Client: An arginine on the target, ringed by binder glutamates, stands out at this site. The target is a Crp/Fnr family transcriptional regulator from Sphingomonas.

Target sequence: MSADDYGLLQPQLESVVMEKDLVLEECDQATGHVWFPNTGLGSIMAFTPHGDKVEAGLLGRDGMSGTALSMGAERTPLKIVMQVGGEGLRIRAGAFRQAIEQSRTLHTLVLRYAQSLAIQTAYTALTNVTHPVEVRLARWLLMAHDRTDGDELALTHDYMAVMLAVRRPSLTTSLHVLEGNRLIRGTRGVVTVRDRAALEEFADGSYGRPEIEYGRLIGPFFA

Starting minibinder: MEEEPTEEEEEEMEKEFKEIMEKMREEHKGRKGKGAPFPFNYLILVLLVIFFRKQNKIQFRRR

Consultant: That is target Arg104, beside the binder's first helix. Every structure and outcome here reflects how a prediction model sees the interface, not a measurement. Each trial is compared with the reference, the best design so far.

Client: Trial 1 makes the binder replacements E3Q, P5D, H28F and G35N. Glu3 grazes target Gln102, Pro5 rests on it, His28 meets target Ala223, and Gly35's backbone hydrogen-bonds to target Asp146.

Consultant: Predicted binding is much weaker, with no reliable placement of the binder. The loop may need glycine's flexibility, but no replacement is isolated.

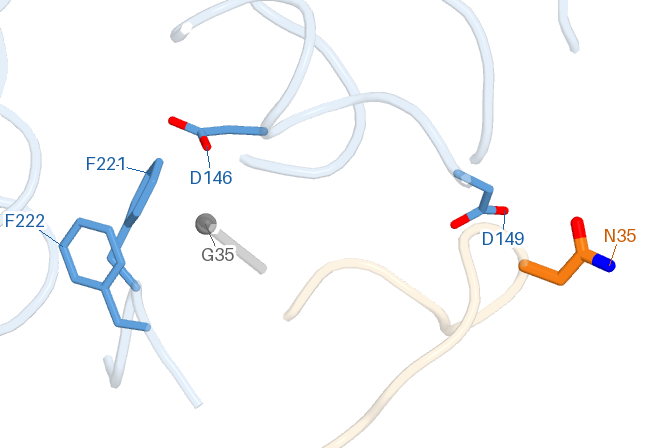
G35N laid onto the reference pose, with the old side chain gray, the new one orange, and target residues including Asp146 and Phe221 blue. Each close-up shows one of several predicted models, with close polar atoms joined by dashes; the discussion ignores those that don't recur across predictions.

Client: Trial 2 combines E2Y, F38R, F40L and F52N. Glu2 has no steady partner. On the target, Phe38 touches Gly219 and Pro220, Phe40 sits among Asp62, Gly63, Met64, Leu109, Tyr113 and Ile218, and Phe52 covers Leu8 and Leu9.

Consultant: Computed binding goes down sharply, leaving the pose uncertain. Stripping aromatic rings from largely nonpolar patches is a plausible cause.

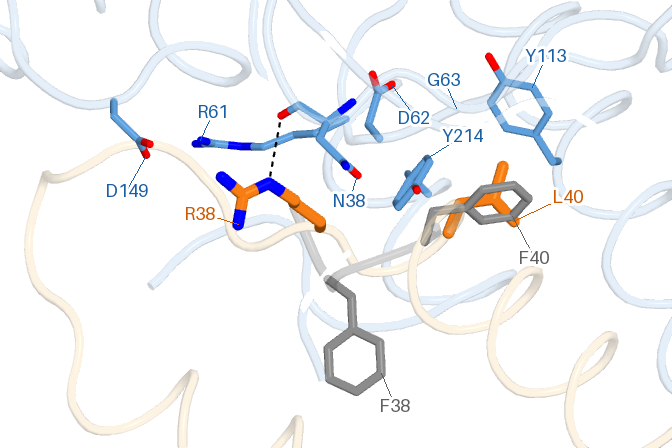
F40L and F38R near target Asp62, Tyr113 and Tyr214.

Client: Trial 3 pairs E10L with F51A. Glu10 hydrogen-bonds to target Arg104's backbone, and Phe51, in the second helix, lies against target Ala99, Gln102 and Ser103.

Consultant: This is expected to hurt badly, and no dependable pose emerges. Leucine's side chain cannot hydrogen-bond and alanine covers little surface; either could matter.

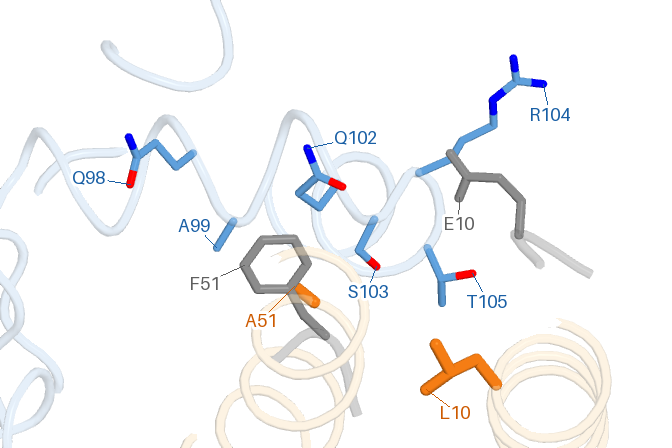
F51A and E10L near target Ala99, Gln102 and Arg104.

Client: Trial 4 tries F38W, at the loop contact with target Pro220, and F40Q, in the pocket by target Tyr113.

Consultant: The pair is predicted to weaken binding greatly. The new contacts are uncertain, but polar glutamine probably suits that pocket poorly.

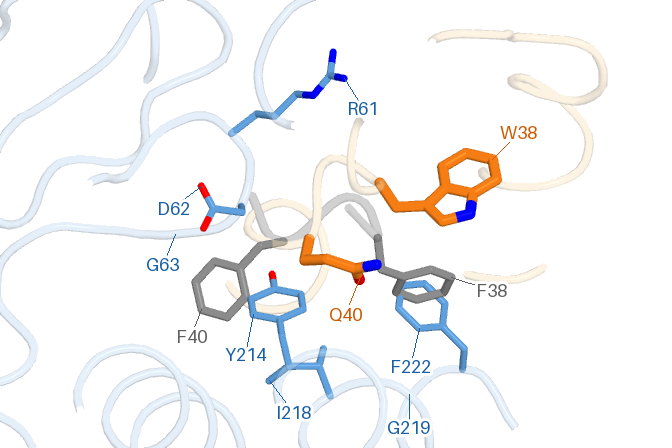
F40Q and F38W near target Asp62, Tyr214 and Ile218.

Client: Trial 5 has F17T, G35H, A36F and F40N. Phe17 touches target Thr105, the Gly35 and Ala36 backbones bond to target Asp146 and Phe221 respectively, and Phe40 fills its pocket.

Consultant: Predicted binding is far weaker, without a trustworthy pose. Losing Phe40 is a recurring suspect, though bulkier loop residues could contribute.

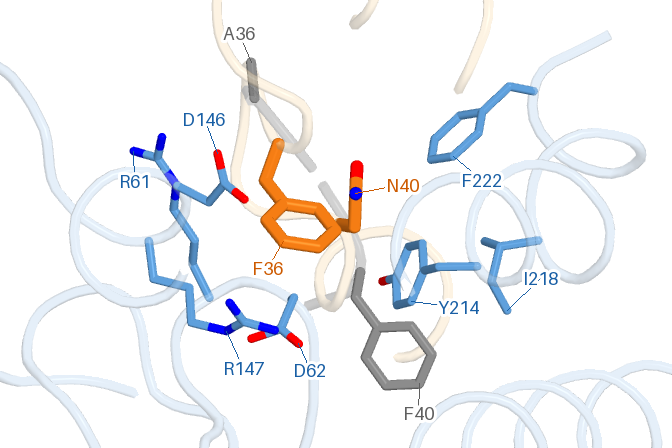
F40N and A36F near target Asp62, Asp146 and Ile218.

Client: Trial 6 makes P5F and R31E. Pro5 leans on target Gln102, and Arg31 forms a salt bridge with target Asp151.

Consultant: Computed binding goes down. Phe5 meets target Gln102 and Ser103, while Glu31 bonds to target Gly150's backbone but sits near Asp151. Repulsion between those acids may outweigh the gains.

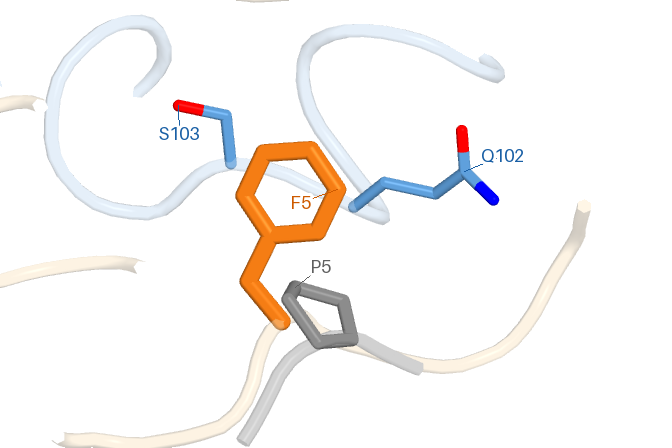
P5F beside target Gln102 and Ser103.

Client: Trial 7 is E11Q alone. Glu11, in the first helix, only brushes target Arg104.

Consultant: Predicted binding is about the same, so the starting design remains the reference. Gln11 is equally peripheral, suggesting this charge matters little.

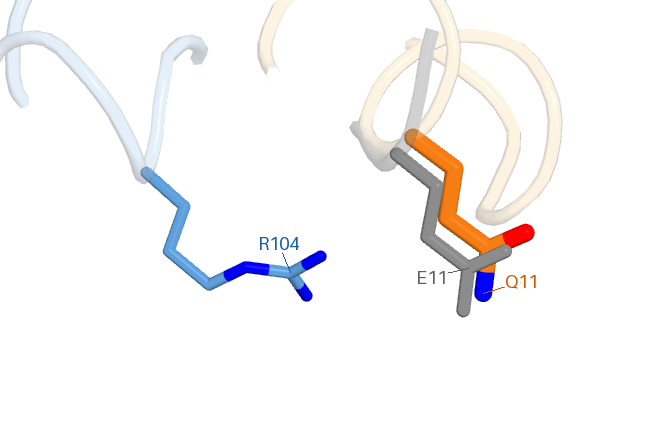
E11Q beside target Arg104.

Client: Trial 8 joins E2W with E10Q. Glu2 lacks a stable contact, and Glu10 holds target Arg104's backbone.

Consultant: Predicted binding is stronger, and this becomes the reference. Trp2 lies against target Gln98 and Gln102, while Gln10 bonds to the backbones of target Gln102 and Arg104. The ring adds surface and the amide can donate hydrogen bonds, so either may be responsible.

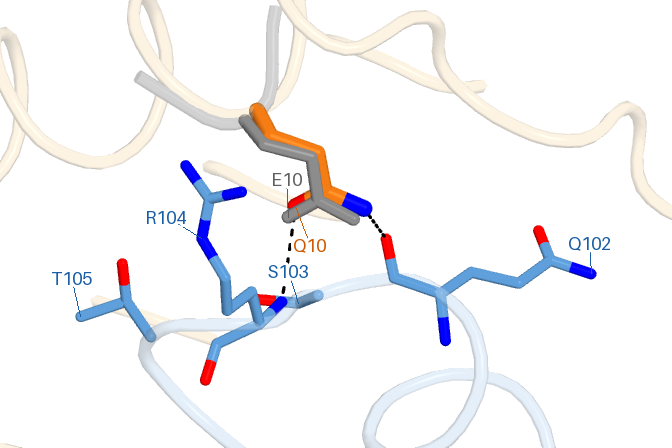
E10Q near target Gln102, Ser103 and Arg104.

Client: Trial 9 is K32H, at a loop position with no lasting target contact.

Consultant: Computed binding is essentially unchanged, and the replacement is not kept. His32 finds no partner either, which probably explains it.

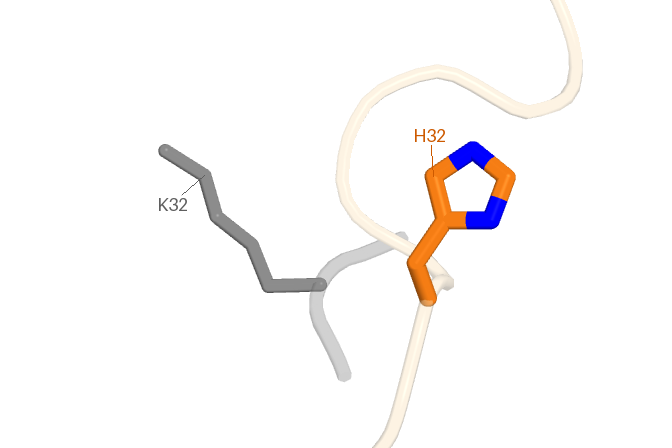
K32H, with the old binder laid onto the new pose and no target residue near enough to draw.

Client: Trial 10 combines M1Q, E14Q, F38Y and F40M. Binder Met1 is free, Glu14 now skims target Arg104 and Thr105, Phe38 touches target Phe222, and Phe40 occupies its pocket.

Consultant: These are expected to hurt severely, and the binder cannot be placed with confidence. Even nonpolar methionine may be a poor substitute for the ring, though the other replacements cloud that inference.

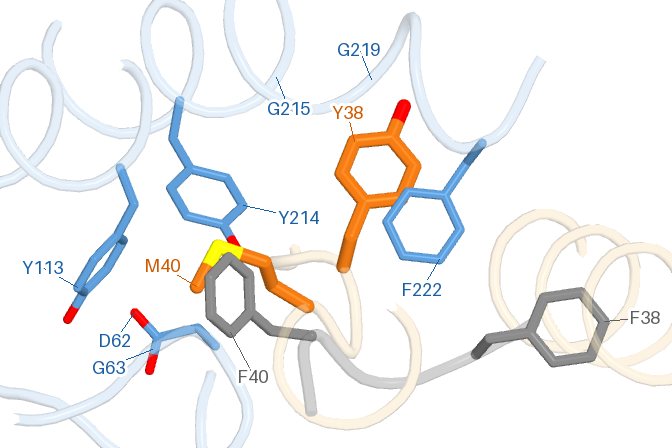
F40M and F38Y near target Asp62, Tyr113 and Phe222.

Client: Trial 11 pairs E11A with F51S. Glu11 grazes target Arg104, and Phe51 covers target Ala99 and Gln102.

Consultant: Computed binding goes down steeply. Ala11 stays marginal, and Ser51 hardly reaches target Ser103. Since position 11 tolerates glutamine, the missing ring is the likelier cause.

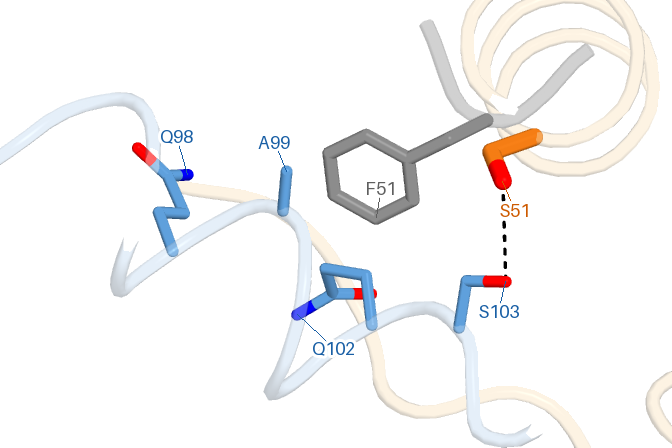
F51S near target Ala99, Gln102 and Ser103.

Client: Trial 12 is L45A. Leu45, in the second helix, rests on target Met1.

Consultant: This is predicted to strengthen binding and is carried forward. Ala45 touches target Tyr6, while the first helix gains contacts with target Ser103 and loses bonds to Arg104. A smaller side chain may let the binder settle differently.

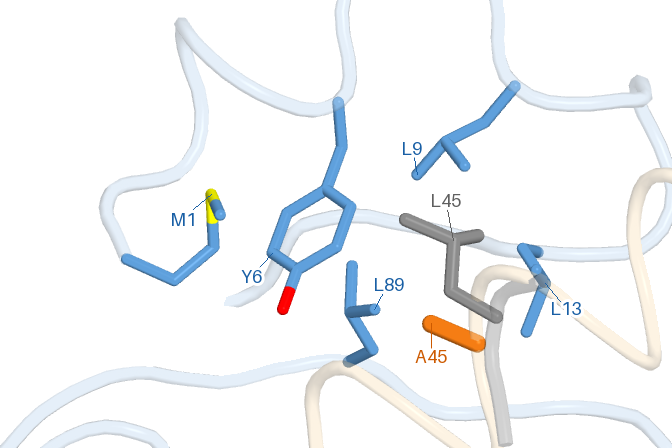
L45A near target Met1, Tyr6 and Leu9.

Client: Trial 13 makes I44V and F51L. Ile44 meets target Phe36 and Leu106; Phe51 meets target Gln98, Ala99 and Gln102.

Consultant: Predicted binding is weaker. Val44 loses target Leu106, and Leu51 loses target Gln98. Both may cover too little, although the result fits the earlier hints that position 51 prefers a ring.

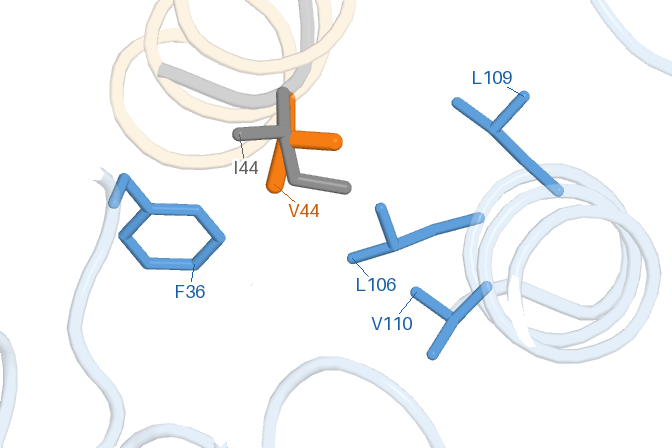
I44V near target Phe36, Leu106 and Leu109.

Client: Trial 14 is M21K. Met21, in the first helix, lies against target Leu109.

Consultant: It is expected to hurt. Lys21 has no steady contact, probably because a charged tip suits that leucine surface poorly.

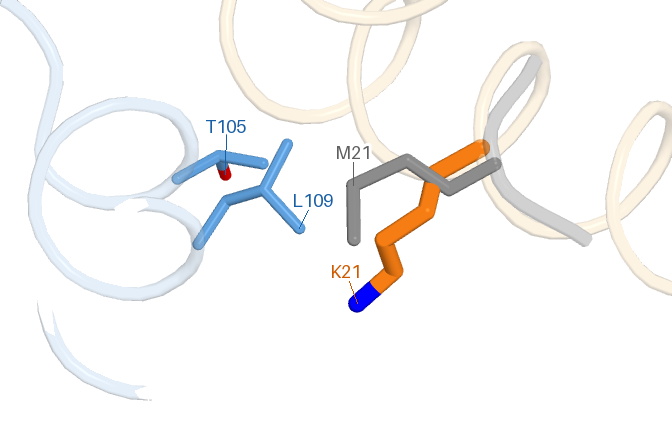
M21K near target Thr105 and Leu109.

Client: Trial 15 brings F38T, N41S, I44V and L47A. On the target, Phe38 covers Ile218 through Pro220, Asn41 bonds to Pro37, Asn38 and Arg61, Ile44 touches Phe36 and Leu106, and Leu47 also meets Leu106.

Consultant: Computed binding goes up, making this the reference. Thr38 only brushes target Phe221. Ser41 keeps the bond to target Asn38 and joins Val44 on target Phe36, while Ala47 retains target Leu106. The pose shifts, and binder Trp2 reaches target Gln12 and Ala99. Smaller side chains may permit a better fit, but none earns credit alone.

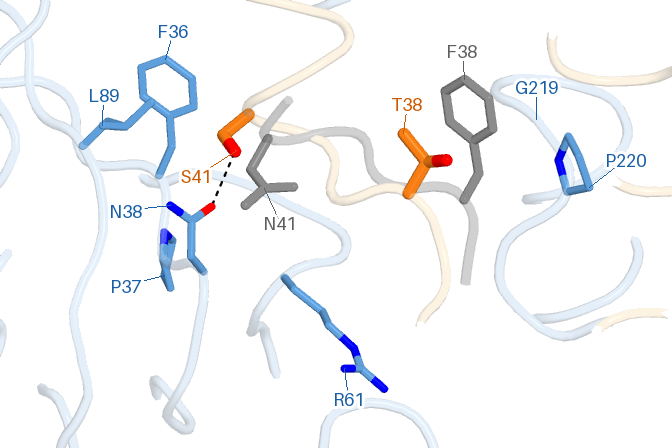
N41S and F38T near target Phe36, Asn38 and Pro220.

Client: Trial 16 is F52E. Phe52 covers target Leu8, Leu9 and Gln12.

Consultant: The replacement is predicted to weaken binding. Glu52 hydrogen-bonds to target Gln10 and Gln12, which apparently fails to repay the lost nonpolar packing.

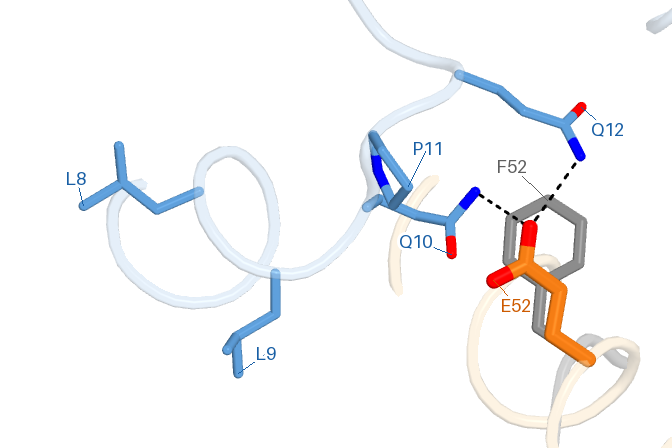
F52E near target Leu8, Leu9, Gln10 and Gln12.

Client: Which design is best overall?

Consultant: The one from trial 15, carrying E2W, E10Q, F38T, N41S, I44V, L45A and L47A. Its predicted binding is much stronger than the starting design's, and its interface is confidently modelled.

Final sequence: MWEEPTEEEQEEMEKEFKEIMEKMREEHKGRKGKGAPTPFSYLVAVALVIFFRKQNKIQFRRR

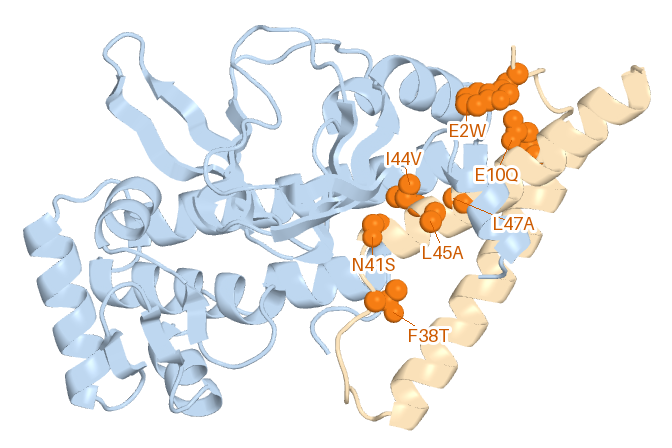
The final complex, with the target pale blue, the binder pale orange and side chains that differ from the start as orange spheres.

Client: So what does this target want from a binder?

Consultant: The predictions favor aromatic anchors on the second helix: Phe40 in the pocket by target Met64, Leu109 and Tyr113, Phe51 against target Ala99 and Gln102, and Phe52 over target Leu8 and Leu9. Of these, only Phe52 is tested alone. Between the anchors they favor small residues: Ala45 and, as a group with Thr38 in the loop, Ser41, Val44 and Ala47.

Elsewhere, they favor nonpolar Met21 and the pairing of a large ring, Trp2, with an amide, Gln10, that bonds to the target backbone around Arg104. They argue against shrinking the anchors, putting charges against the target's leucines and, more tentatively, placing an acid near target Asp151.